Client: The target is the bacterial molybdopterin synthase sulfur carrier subunit: MVTIHLFGMTKMLAGNQGTLSLSLHDGKRVKDLVSVIDAAYPKIGELLQKKKVLVSVNQEIAHEDLEVKDGDEIALLPPFAGGSEGC

The starting nanobody, numbered sequentially, is: EVQLVESGGGLVQPGGSLTLSCAASGFAFSLYVMAWYRQAPGKKRELVAAIDFASYKKYMDSVKGRFTISRDNAKNSVYLQMNSLRAEDTAVYYCARLAPITYEVSSWGQGTLVTVSS

This is the structural model for those sequences.
Amino acid sequence: MVTIHLFGMTKMLAGNQGTLSLSLHDGKRVKDLVSVIDAAYPKIGELLQKKKVLVSVNQEIAHEDLEVKDGDEIALLPPFAGGSEGC
Amino acid sequence: EVQLVESGGGLVQPGGSLTLSCAASGFAFSLYVMAWYRQAPGKKRELVAAIDFASYKKYMDSVKGRFTISRDNAKNSVYLQMNSLRAEDTAVYYCARLAPITYEVSSWGQGTLVTVSS
Repeated sequence: MVTIHLFGMTKMLAGNQGTLSLSLHDGKRVKDLVSVIDAAYPKIGELLQKKKVLVSVNQEIAHEDLEVKDGDEIALLPPFAGGSEGC
Repeated sequence: EVQLVESGGGLVQPGGSLTLSCAASGFAFSLYVMAWYRQAPGKKRELVAAIDFASYKKYMDSVKGRFTISRDNAKNSVYLQMNSLRAEDTAVYYCARLAPITYEVSSWGQGTLVTVSS
């Protein structure tokens, strides 16, 4: 089970939820996480697949082949126009 | 190793223009929010402009319409075009990479001095 933090437009598209909890096997990669998100939240999944929203893992931008583990800090990062606050 | 190397600073008259450049290396540049900060003598370092991975931009109010931030992902570089310069723009300008989520500065450049004086 992994917890994903949502901000801006991704939070809005998830019904203003600040987090999602998703089941993910150990050793799964970021691209597999994107597939799970796409199945549950198709609008968010589309943004991720089009690279209009990025994934961070442990405060670093993650590439699709990065393995995700239990306890990782995961976030979906929209662009500034997507509701990012405070630079 | 993350490196940010600024260039382009100098002395310029009021109303003049200057272009700052920042060459980045050691990270996936195209995926990060990049920013310019400045620090005038006796003042705190302040955000001037930021540009995200999708090239959306934010500016401090006093520079809107005068400064333009841009990026060239093929050259791993971020730029600050400064037009209509004023004495109040005199500062050391720093290139910065921002952390995801918090937008705290994760890496600083060495700074480049811009002096606007008659």

Consultant: Every structure and outcome here comes from a computed prediction of the interface, not from measurement.

Client: Tell me plainly whether Y56R helps or harms the nanobody's binding.

Consultant: It harms predicted binding, so the start remains the reference, our best design so far. Tyr56 in CDR2 rests against the target's Pro79, Phe80 and Ala81. Arginine gives no reliable pose, perhaps because its flexible, positive side chain suits that nonpolar loop poorly.

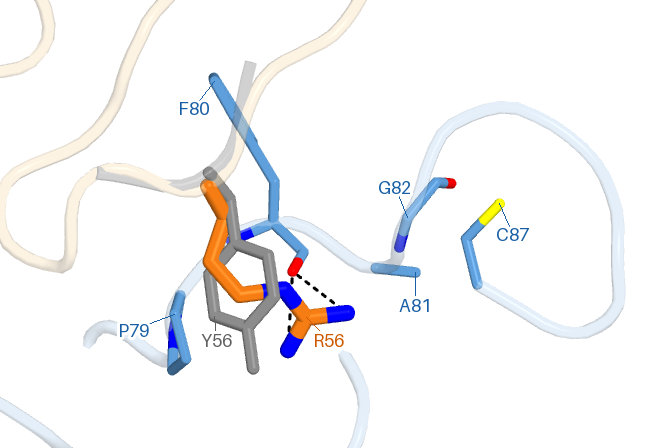
Y56R, with the old side chain gray, the new one orange, and target residues including Pro79, Phe80 and Ala81 blue. These views use one predicted model apiece and draw its polar contacts as dashes; the text counts only contacts that most of the models share.

Client: Would Y56F be preferred over the reference for engaging the target?

Consultant: No; neither is predicted to bind better, so tyrosine stays. Phenylalanine covers the same residues, suggesting the hydroxyl is dispensable. The binder's Tyr103 gains contact with target Glu85 and Gly86, without net benefit.

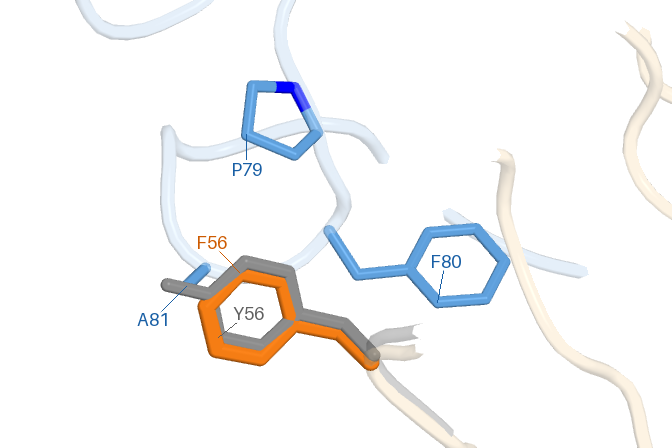
Y56F beside target Pro79, Phe80 and Ala81.

Client: Any binding benefit from L31I?

Consultant: None; it's a predicted liability. Leu31 in CDR1 lies against target Leu54 and Ile61, and isoleucine leaves the docking uncertain. Both are hydrophobic, so branching nearer the backbone may spoil the fit.

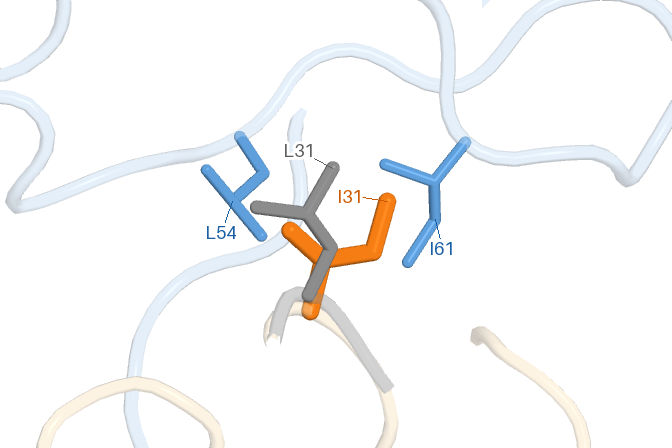
L31I beside target Leu54 and Ile61.

Client: Does Y56D help or harm binding?

Consultant: It helps in the prediction and becomes the reference. Aspartate gives up target Pro79, keeps Phe80 and Ala81, and hydrogen-bonds to the Ala81 backbone, which may explain the gain. The binder's Ala54 now meets Pro79, and its Tyr103 reaches target Glu85.

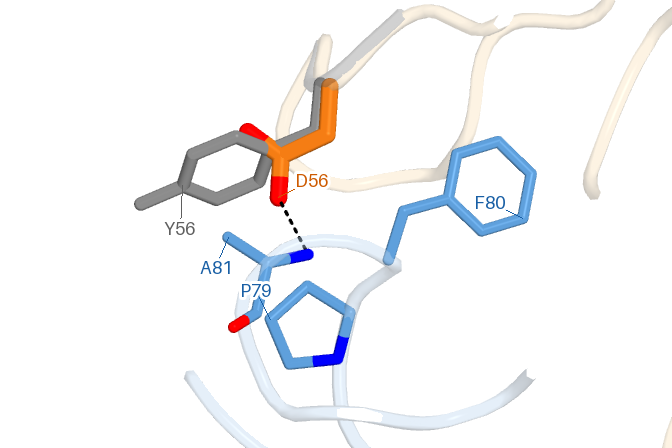
Y56D beside target Pro79, Phe80 and Ala81.

Client: Would K58N be preferred over this reference?

Consultant: No, the reference is expected to bind far better. Lys58 in CDR2 leans on target Phe80, whereas the asparagine variant cannot be placed reliably. It probably lacks the hydrocarbon length to cover that ring.

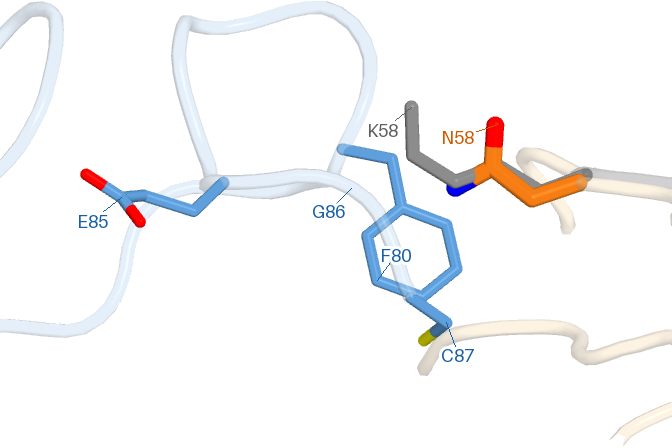
K58N with target Phe80, Glu85, Gly86 and Cys87.

Client: Any benefit from Y32T?

Consultant: None; the predicted loss is large. Tyr32 in CDR1 hydrogen-bonds to target Glu60 and the backbone of Ile61, and also presses against Ile61. Threonine is likely too short to do this, and no convincing complex emerges.

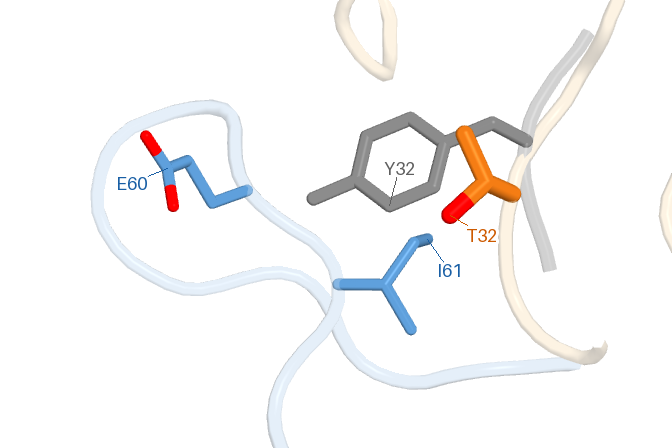
Y32T beside target Glu60 and Ile61.

Client: Plainly, does F53E help or harm?

Consultant: It greatly harms modelled binding. Phe53 in CDR2 nestles among target Lys52, Leu54, Pro78 and Pro79. Glutamate leaves the pose unresolved, plausibly because this mostly nonpolar patch wants a ring rather than a charge, despite the lysine.

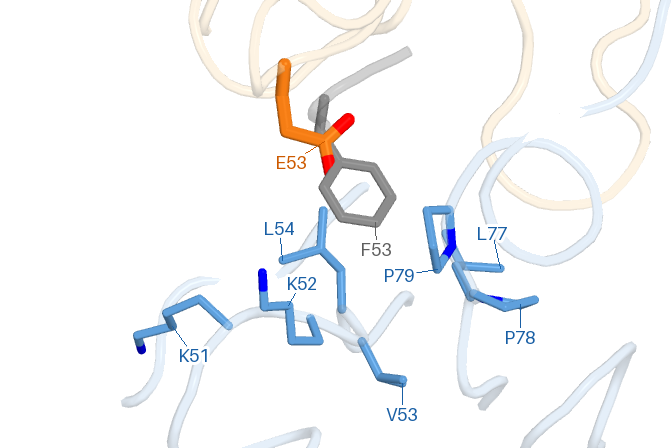
F53E among target residues including Lys52, Leu54, Pro78 and Pro79.

Client: Would the D52Y variant engage the target better?

Consultant: No, the predictions strongly favor the reference. Asp52 in CDR2 touches target Pro79 and Phe80 and hydrogen-bonds to the Phe80 backbone. Tyrosine yields no trustworthy pose; it may both crowd the loop and forfeit that bond.

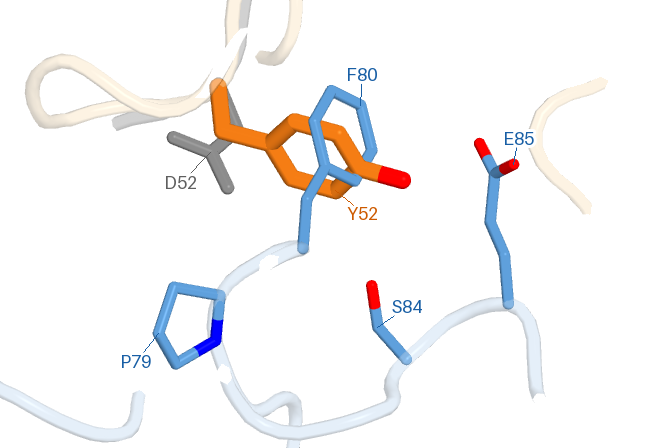
D52Y laid onto the earlier design's pose, with target Pro79, Phe80, Ser84 and Glu85.

Client: Any binding benefit from R97Y?

Consultant: Yes, a predicted benefit, and it joins Y56D in the reference. Arg97 in CDR3 forms a salt bridge with target Glu60. Tyrosine makes no persistent target contact, and the binder's Tyr32 also loses its hydrogen bond to Glu60. The contacts don't explain this gain.

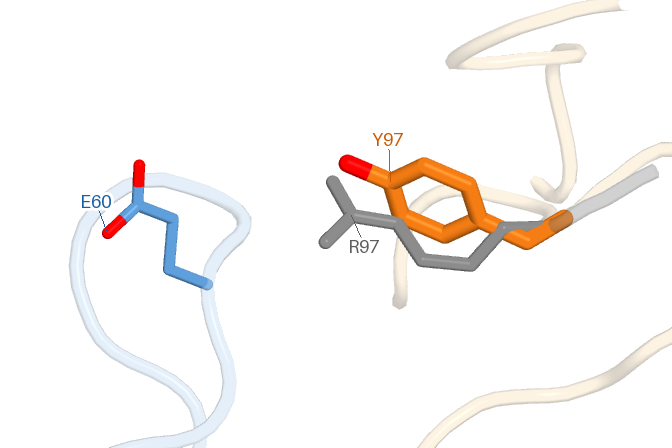
R97Y with target Glu60.

Client: Tell me whether Y32V helps or harms.

Consultant: It harms predicted binding severely. Even without its Glu60 bond, the binder's Tyr32 holds target Ile61 through packing and a backbone hydrogen bond. Valine, like threonine, gives no dependable pose, suggesting the position needs tyrosine's reach.

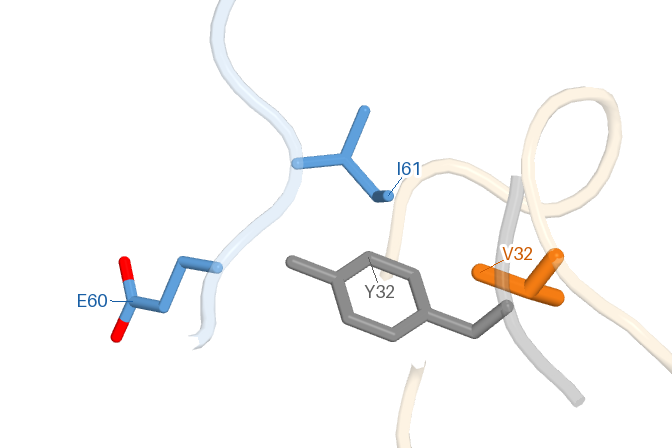
Y32V beside target Glu60 and Ile61.

Client: Would D56N be preferred over the reference?

Consultant: No, the reference is predicted to bind far better. The binder's Asp56 hydrogen-bonds to the target's Ala81 backbone; similarly sized asparagine leaves the docking doubtful. A short side chain may need the carboxylate as a stronger acceptor, whereas tyrosine and phenylalanine could rely on ring packing.

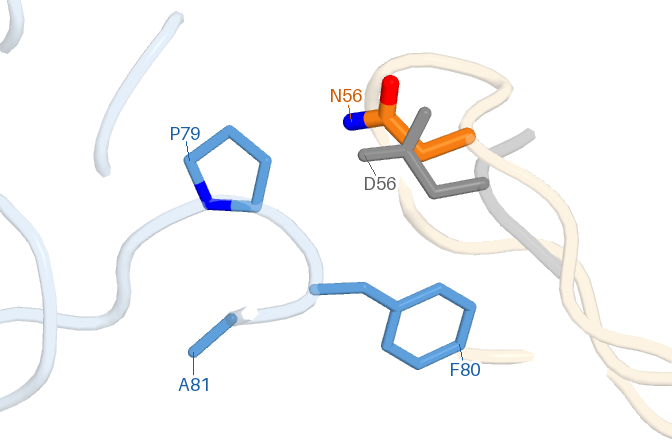
D56N beside target Pro79, Phe80 and Ala81.

Client: Any gain from L98F?

Consultant: None. It's a major liability in the model. Leu98 in CDR3 only grazes target Cys87, so its contacts hardly explain why phenylalanine leaves no reliable pose. The larger ring might disturb the binder's own loop.

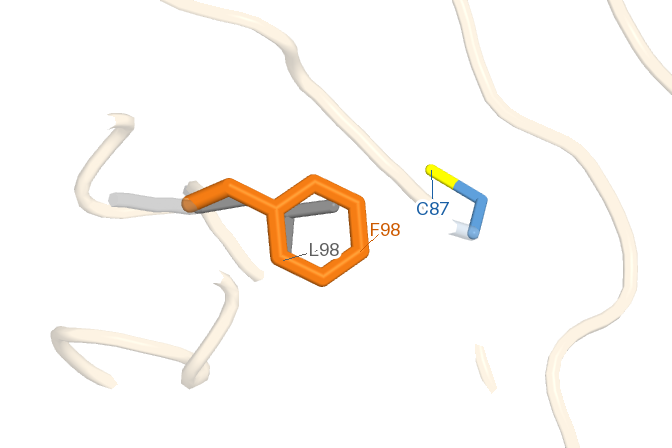
L98F laid onto the earlier design's pose, with target Cys87.

Client: Does Y103Q help or harm binding?

Consultant: It harms, by a large predicted margin. Tyr103 in CDR3 hydrogen-bonds to target Ser84 and lies along the tail from there to Cys87. With glutamine the placement is uncertain. It can still form hydrogen bonds, so the broad ring is probably what is missed.

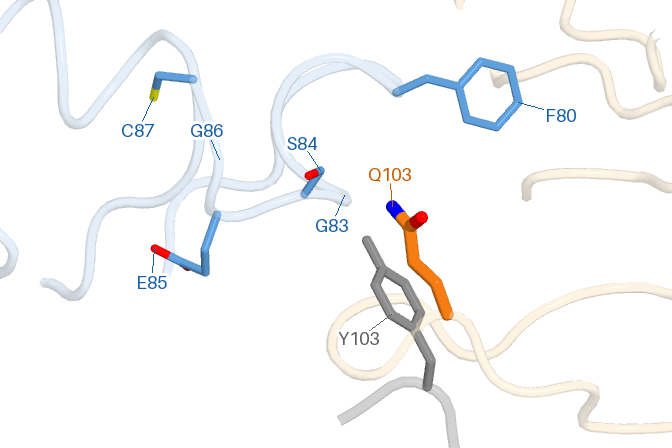
Y103Q with target Phe80 and the tail from Gly83 to Cys87.

Client: Would you prefer the A50S variant?

Consultant: No, computed binding is far better for the reference. Ala50 in CDR2 sits against target Phe80, and serine gives no credible complex. Even a small hydroxyl may be costly to bury beside that ring.

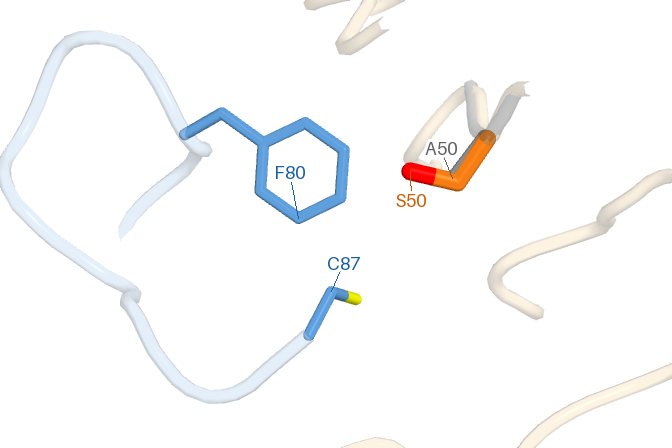
A50S laid onto the earlier design's pose, with target Phe80 and Cys87.

Client: Any binding benefit from P100V?

Consultant: None; it's expected to weaken binding. Pro100 in CDR3 fits against target Ser56, Gln59, Glu60, Ile61 and Leu77. Valine loses Ser56 and Glu60 while keeping the rest. Proline's ring likely matches this surface better and may steady the loop.

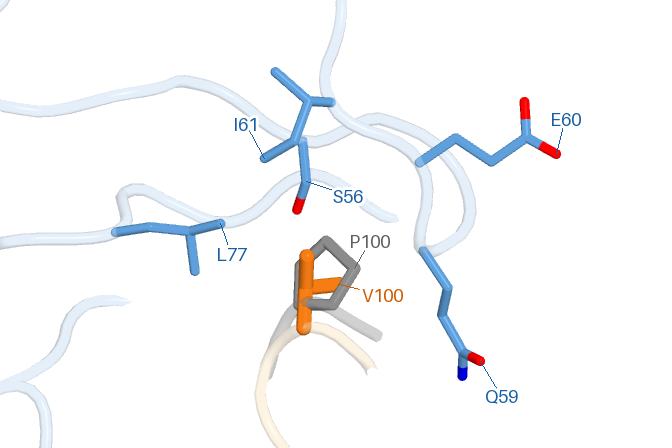
P100V among target Ser56, Gln59, Glu60, Ile61 and Leu77.

Client: Tell me plainly whether I101M helps or harms.

Consultant: It harms predicted binding greatly. Ile101 in CDR3 touches target Phe7 and Ala75. Methionine keeps both and reaches target Glu73, but the binder's Tyr103 loses its hydrogen bond to target Ser84. The longer chain may push CDR3 out of position.

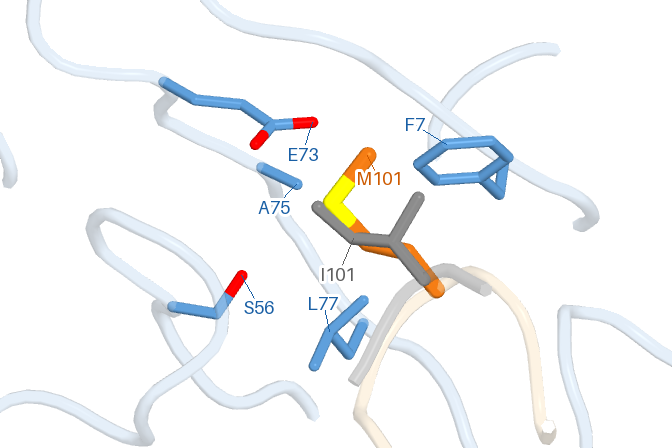
I101M with target residues including Phe7, Glu73 and Ala75.

Client: Would I101V be preferred over the reference?

Consultant: Yes, it is predicted to bind better, and the change is kept. Valine retains target Phe7 and gives up Ala75. That lost contact doesn't explain a gain, but together with methionine's result it suggests a compact side chain seats more easily here.

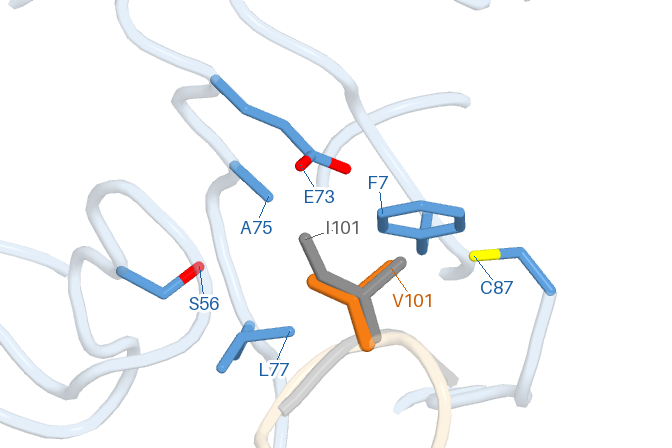
I101V with target residues including Phe7, Ala75 and Leu77.

Client: Which design is best overall?

Consultant: Y56D+R97Y+I101V, which has a confidently modelled interface and is predicted to bind far better than the start: EVQLVESGGGLVQPGGSLTLSCAASGFAFSLYVMAWYRQAPGKKRELVAAIDFASDKKYMDSVKGRFTISRDNAKNSVYLQMNSLRAEDTAVYYCAYLAPVTYEVSSWGQGTLVTVSS

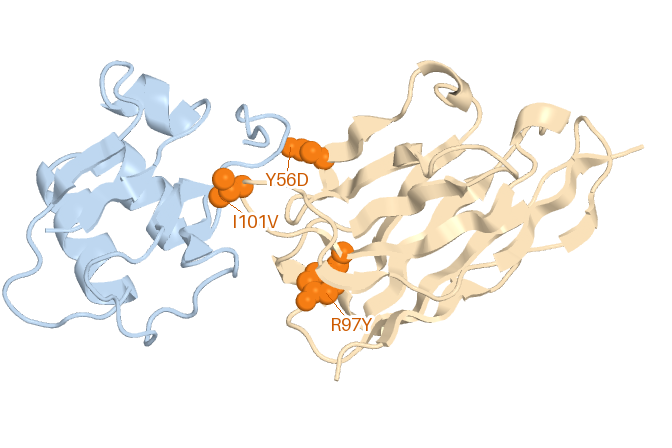
The whole final complex, target pale blue and binder pale orange, with the side chains changed by Y56D+R97Y+I101V as orange spheres.

Client: What does this target want from a binder?

Consultant: The predictions favor a close CDR2 fit around the target's loop from Pro78 to Ala81. On the binder, that means small, nonpolar Ala50, aromatic Phe53 and long Lys58, with Asp52 and Asp56 hydrogen-bonding to the loop's backbone. Around target Ile61, they favor the binder's Leu31, Tyr32 and rigid Pro100. Elsewhere in CDR3, they prefer compact Val101 against target Phe7, Tyr103 along the target's tail, and tyrosine over arginine at 97, for reasons the contacts leave open.

They argue against shortening binder residues 32 or 58, adding bulk at 52 or 98, lengthening 101, making 50 or 53 polar, removing the ring at 103, or putting arginine at 56. Even conservative changes such as L31I and D56N carry a predicted cost, so chemical resemblance alone is a poor guide at this interface.